The site on this MarR family transcriptional regulator from Serinibacter arcticus posed a mixed chemical problem. Its helices presented valine, leucine and phenylalanine side chains close to several arginines and acidic residues, so a binder had to cover a greasy surface while accommodating the charges around it.

The target sequence was: MSDVADLAARGAWKQTESLTLLREVMGLESGVRAHLASATGLSETEVQALEHLSRRPIGPAEIARLLDVSTAASTGIVDRLEAKGHVERRPHGRDRRRTEVVLTDSARREVVSHLGAMFRSIAEVDASLTEEERVVVVRFLRGAITAAEAAS

The starting design was a 66-residue minibinder: MSELIEKVKKIIREAGNKNEFSEEAQDSIIKTVVDILKEAAENGMDEEEAFEEAKYAAMALLYGPL

Structure prediction before any mutation:
Amino acid sequence: MSDVADLAARGAWKQTESLTLLREVMGLESGVRAHLASATGLSETEVQALEHLSRRPIGPAEIARLLDVSTAASTGIVDRLEAKGHVERRPHGRDRRRTEVVLTDSARREVVSHLGAMFRSIAEVDASLTEEERVVVVRFLRGAITAAEAAS
Amino acid sequence: MSELIEKVKKIIREAGNKNEFSEEAQDSIIKTVVDILKEAAENGMDEEEAFEEAKYAAMALLYGPL
């Protein structure tokens, strides 16, 4: 068997561990959402509502549009989130006949309780890298980001 | 302590603006994170460590998948 055939077999069929791990990291967002839903006793749709509400107060009609659900479903989502203390309804500042939904301090603390340790652990892993190791990691991650941006 | 609180506020404002959080959401995040910082210090954590905990809390709220 020639050196060319041996090299081709190795290169053509080998999945490197770095590529496997990159794919796993890129897939974690849906897993984190599912984990948060399970840990908090919420549906994934309710977690998605909290994601939008984390950025600004919004009304039930806008929640329905953002989640692509009926207004009745949106009201149900807000009712369940309010019952758990994650959101509050208040009169809209510009039109008091309308309501808007606001994320509570309790909801933000819940997110911190589940994700804060993850960010601390990641930071500790990063701090454990030597400068030489960090250069290699940065080069790989920048390459992956550039590739992802080119595909979008 | 007051210097650390101002650092936390600055971090949250900068990241909140970059990630398109409303001013009200940023105010709410600041309140939550500053309360976490103060509580950590009140429970015996030294101020540098309390500040690090506050930074990780802010990262979770501003850069998390939610």

All structures and binding effects described here were predicted by computation, and none was measured.

In the starting model, the binder's third helix lay against the target's hydrophobic stretch from Val111 to Phe119. Its second helix faced target Asp105, Arg108 and Arg109, and the preceding loop met target Arg55. Each round was compared with the parent sequence, meaning the best design up to that point.

## Round 1: L66V

Shortening the binder's last residue with L66V was predicted to be harmless. Leu66 had rested against target Leu36, Val47 and Glu51, whereas valine touched Glu29 instead. Giving up those contacts at no apparent cost suggested that the tail contributed little. The parent sequence was kept.

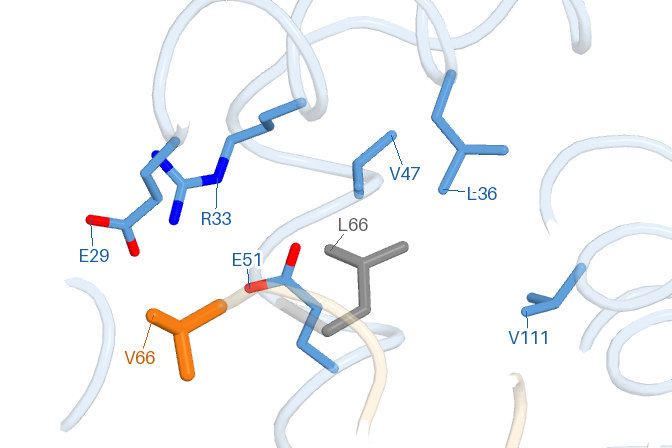
L66V is shown near target Glu29, Leu36, Val47 and Glu51, with the old side chain gray, the new one orange and target residues blue. Here and below, any dashes link polar atoms that lie close in one sampled model; a bond that most other predictions lack is treated as absent in the text.

## Round 2: I36V and A60E

The pair I36V and A60E came out far behind in the prediction and was dropped. Binder Ile36 had contacted target Val112, and Ala60 had faced target Leu115 and Phe119, but the mutant could not be placed reliably on the target. Burying a carboxylate among nonpolar groups is costly, which made Glu60 a plausible cause, although the shorter Val36 may have contributed.

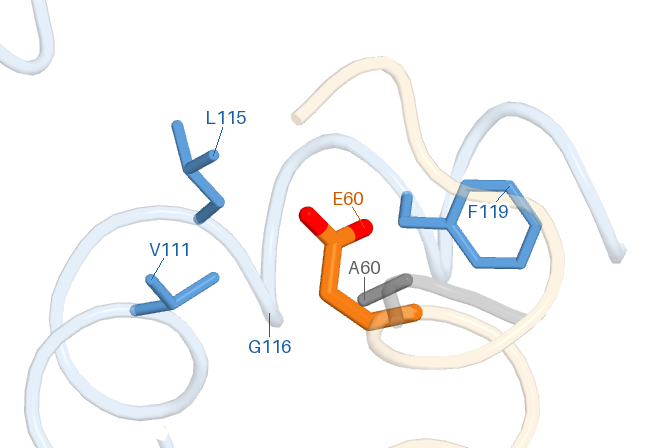
A60E is shown with target Val111, Leu115 and Phe119.

## Round 3: Y56Q and L66K

Together, Y56Q and L66K left predicted binding essentially unchanged. Binder Gln56 still reached target Arg120 but lost the tyrosine's contact with Ala123. Lys66 gave up the leucine's contacts and sat near the like charge of target Arg55. Both positions appeared tolerant of polar side chains, but neither mutation was retained.

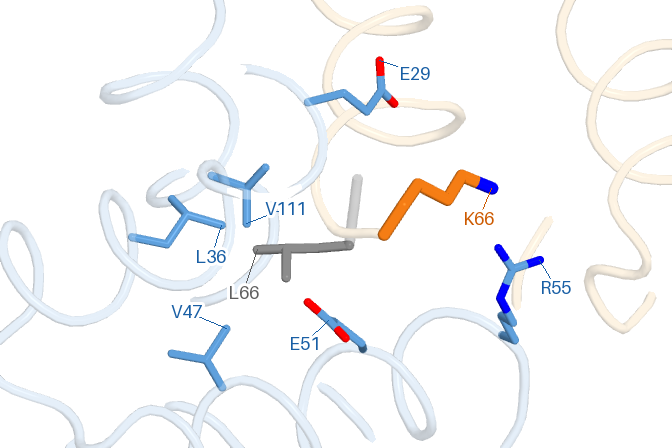
L66K is shown with target Leu36, Val47, Glu51 and Arg55.

## Round 4: A25E

The calculation disfavored A25E. Like the alanine in the binder's second helix, glutamate lay against target Arg55, and it added a salt bridge to Arg108. However, that arginine lost its hydrogen bond with binder Ser28 and its contact with Ile29. The new charge pair seemed to displace more useful interactions, and Ala25 stayed.

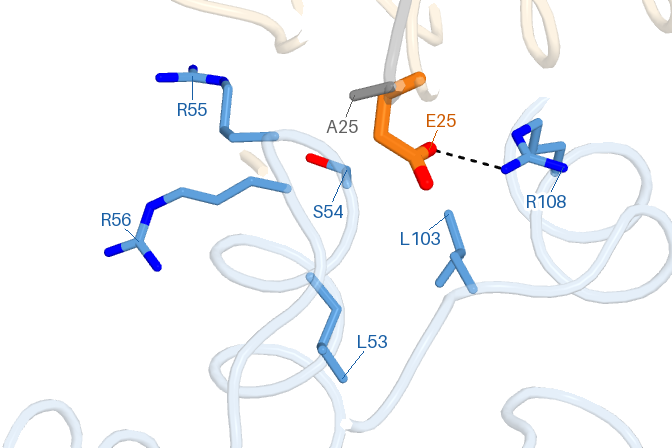
A25E is shown with target Arg55 and Arg108.

## Round 5: Y56F

Y56F made no real difference to the prediction. Phenylalanine met target Arg120 and Ala123 just as tyrosine had, implying that the hydroxyl was dispensable. Binder Leu66 also slipped away from target Val47 without evident penalty. The parent sequence stood.

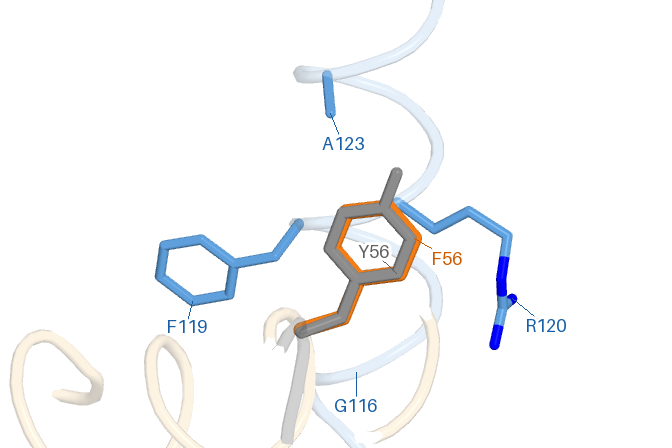
Y56F is shown with target Arg120 and Ala123.

## Round 6: E53I

E53I was predicted to be neutral and was not adopted. Glu53, in the binder's third helix, had formed a salt bridge with target Arg120, while isoleucine found no lasting partner. Surface salt bridges often yield little because water solvates the separated charges well, and that may have applied here.

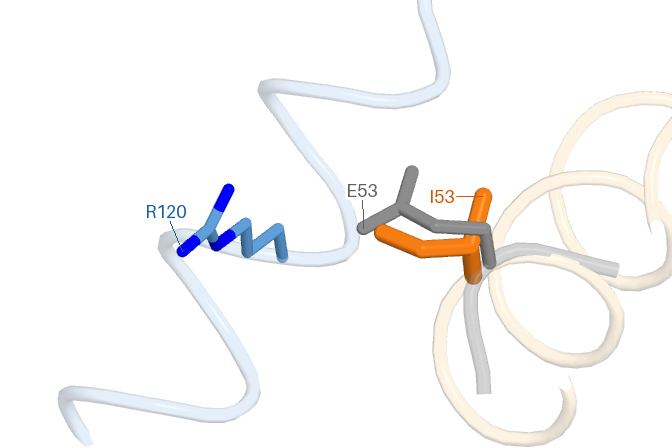
E53I is shown with target Arg120.

## Round 7: F21L and L66F

Combining F21L with L66F gave a poorer predicted binder. In the binder's first loop, Leu21 kept the contact with target Arg55 but lost Ser54. At the tail, Phe66 preserved the leucine's contacts and added target Leu50, Ala107 and Val111. A wider footprint there was thus no guarantee of improvement. Losing the ring at position 21 may have been responsible, but the mutations were not separated, and both were discarded.

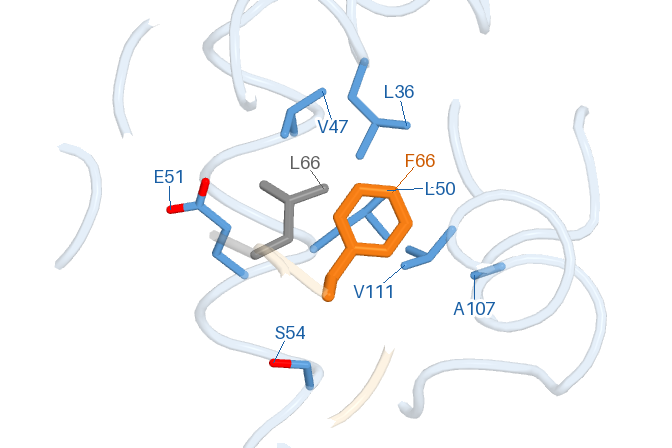
L66F is shown with target Leu36, Val47, Leu50, Glu51, Ala107 and Val111.

## Round 8: L61P

L61P was predicted to be harmful. Binder Leu61 had nestled against target Arg108, Val111 and Val112, whereas proline only grazed Val112. The second helix also changed its contacts: Ile36 left target Val112, and Lys31 gained a salt bridge to target Asp105. Lost hydrophobic contact, together with proline's tendency to disrupt helices, probably explained the decline. Leucine remained.

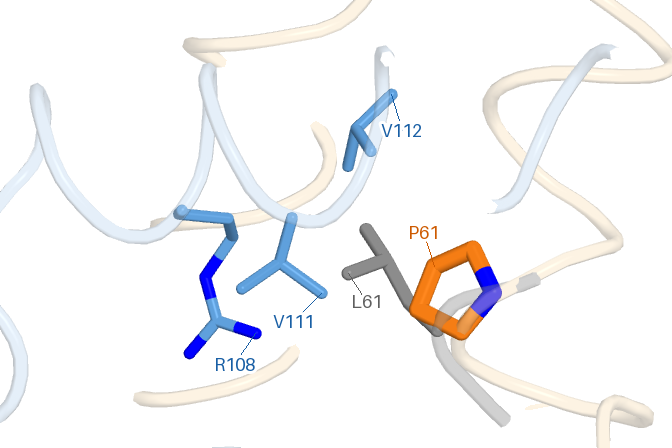
L61P is shown with target Arg108, Val111 and Val112.

## Round 9: A57S

With A57S, the design came out level in the prediction. Serine touched target Val112 as alanine had, so this spot on the binder's third helix apparently accepted a small polar group. The parent sequence was unchanged.

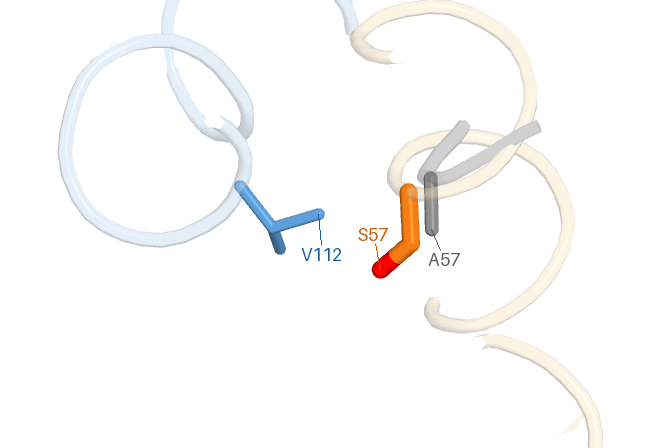
A57S is shown with target Val112.

## Round 10: I12V and K31R

The calculation favored I12V with K31R. Position 12, in the binder's first helix, had no persistent target contact before or after. Lys31 had also lacked one, but Arg31 lay against target Asp105 and formed a salt bridge with it.

Nearby, binder Ser28 gained a hydrogen bond to Asp105, while Thr32 lost its own and met target Arg109. Binder Asp35 no longer sat close to the like charge of Asp105. Arginine's long reach and broad guanidinium group suit a carboxylate, making K31R the likelier contributor, though it was not tested alone. Both mutations entered the parent sequence.

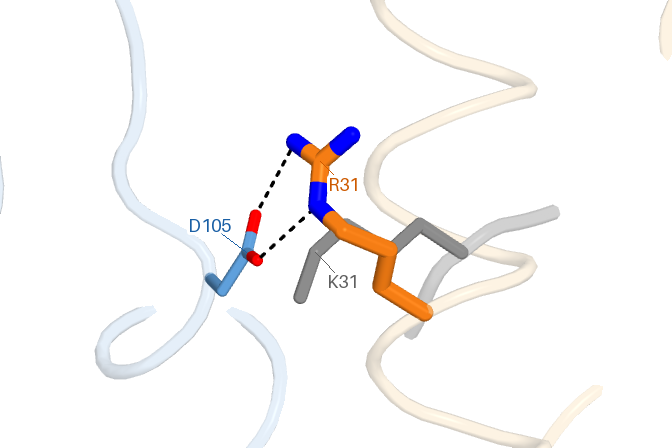
K31R is shown with target Asp105.

## Round 11: A60L

A60L came out ahead in the prediction. In the updated parent sequence, Ala60 had touched only target Phe119, whereas leucine reached Val111, Val112 and Leu115 as well. It appeared to fill hydrophobic space that alanine had left empty, consistent with the poor showing of the design carrying glutamate here. Leu60 was carried forward.

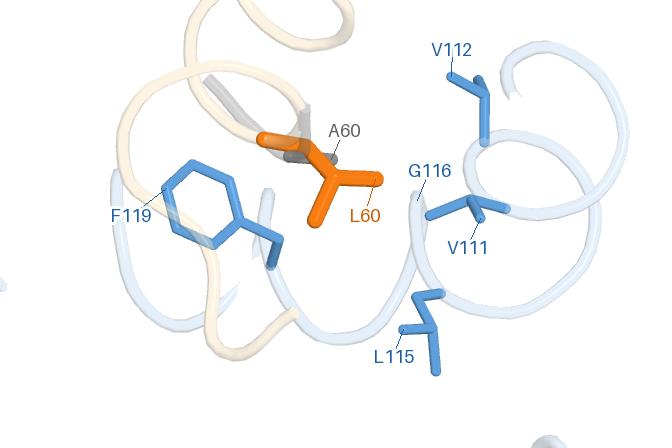
A60L is shown with target Val111, Val112, Leu115 and Phe119.

## Round 12: L60W

Enlarging the same residue with L60W produced a much poorer predicted binder. Tryptophan retained target Leu115 and Phe119 and reached Met118, but lost Val111 and Val112. Binder Tyr56 also parted from target Arg120, and Ala57 from Val112. The rigid indole was probably too bulky to let the helix settle, so Leu60 stayed.

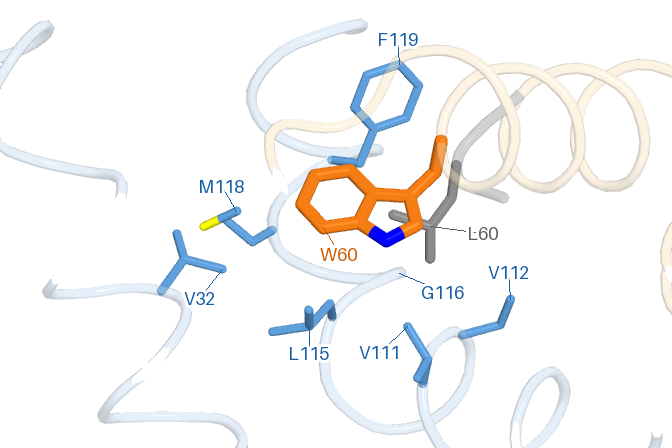
L60W is shown with target Val111, Val112, Leu115, Met118 and Phe119.

## Round 13: T32G and P65V

T32G and P65V together fell behind in the prediction. Glycine gave up binder Thr32's contacts with target Arg108 and Arg109, and binder Ile36 lost hold of Arg109 and Val112. Near the tail, replacing proline with valine exchanged target Val32 and Met118 for Leu115 and Phe119. Glycine may have loosened the second helix, or valine may have redirected the tail. The pair was set aside with the cause unresolved.

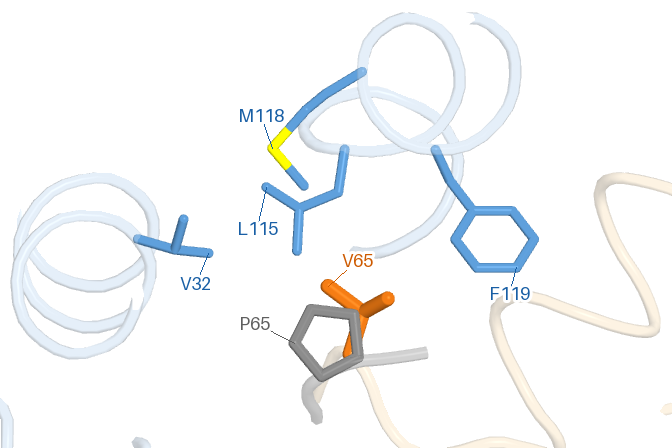
P65V is shown with target Val32, Leu115, Met118 and Phe119.

## Round 14: L66Y

The calculation was indifferent to L66Y. Tyrosine kept target Leu36 and Glu51, lost Leu115, and added Arg33, Val47 and Val111. As in round 7, a ring at the binder's terminus touched more of the target without a predicted gain, perhaps because a mobile chain end is costly to pin down. Leu66 was retained.

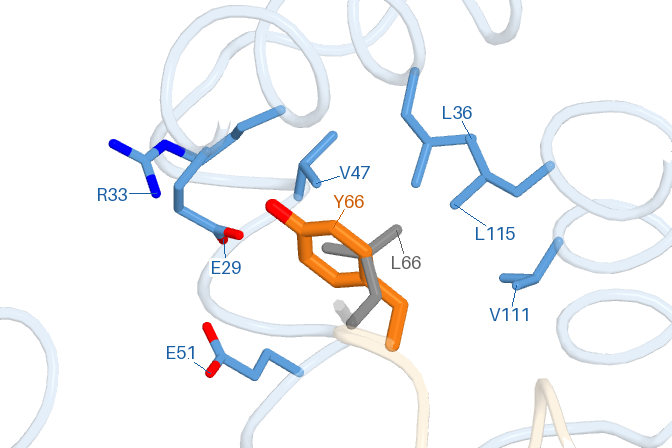
L66Y is shown with target Arg33, Leu36, Val47, Glu51, Val111 and Leu115.

## Round 15: E53W and L61F

The double mutation E53W and L61F was strongly disfavored by the calculation. Binder Trp53 replaced the salt bridge with packing against target Gly116 and Arg120. Phe61 kept the leucine's partners, target Arg108, Val111 and Val112, but neighboring Leu60 lost Val111. These modest changes did not explain so large a drop. Since the salt bridge had seemed dispensable in round 6, crowding by one or both rings was a reasonable guess. Neither was kept.

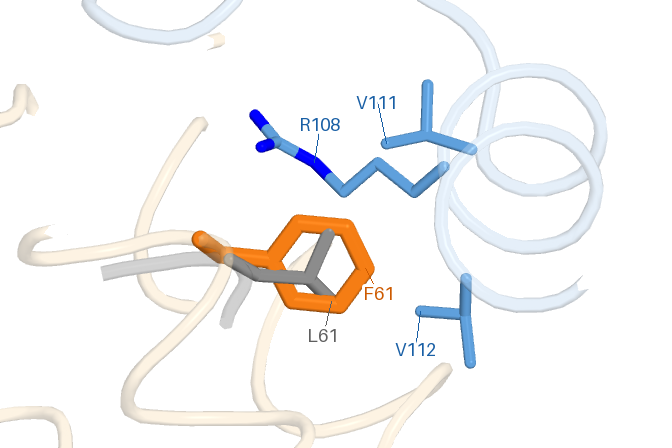
L61F is shown with target Arg108, Val111 and Val112.

## Round 16: E20D and E52Q

E20D with E52Q was predicted to be harmless. Binder position 20 only brushed target Arg55 with either acid, and Gln52 lost the glutamate's marginal contact with target Arg120. Both positions seemed too peripheral to matter much, and the parent sequence was left as it was.

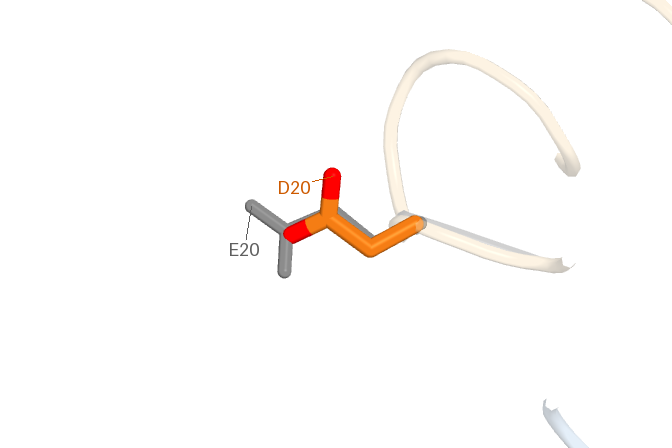
E20D is shown with no target residue near enough to be drawn.

## What the target wanted

The best design came from round 11 and carried I12V, K31R and A60L. It was a far better predicted binder than the starting design, with a confidently modelled interface.

Its sequence was: MSELIEKVKKIVREAGNKNEFSEEAQDSIIRTVVDILKEAAENGMDEEEAFEEAKYAAMLLLYGPL

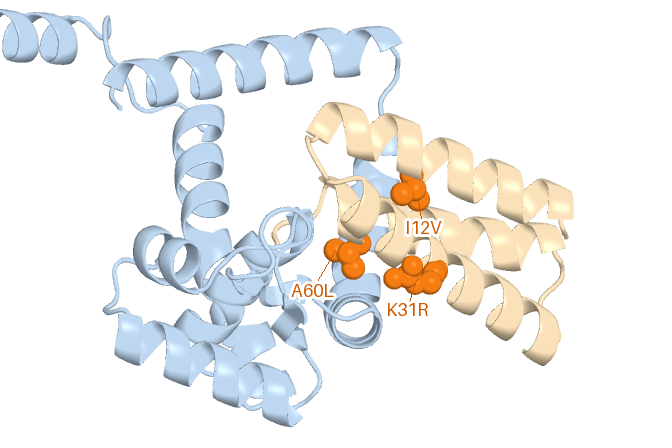
The whole final complex is shown with the target pale blue, the binder pale orange and the side chains changed from the start as orange spheres.

The predictions favored medium-sized aliphatic side chains at the center of the interface, with binder Leu60 and Leu61 covering target Val111, Val112, Leu115 and Phe119. Tryptophan at 60 and proline at 61 were disfavored on their own. Glutamate at 60 and phenylalanine at 61 also looked best avoided, though each was tried only in a pair.

Along the binder's second helix, the calculations favored the design with Arg31 facing target Asp105. They preferred alanine to glutamate at 25, which left Ser28 and Ile29 engaged with target Arg108. Phe21, Thr32, Ile36 and Pro65 appeared worth preserving, again on evidence from paired mutations. Binder Asn19 and Ser22 hydrogen-bonded to target Arg55, and Glu24 and Glu39 paired with target Arg90 and Arg109, but these positions went untested.

Binder positions 20, 52, 53, 56, 57 and 66 each accepted at least one substitution without predicted benefit or cost. Overall, the predictions favored a snug hydrophobic center bordered by complementary charges, and disfavored added bulk or charge that displaced existing contacts.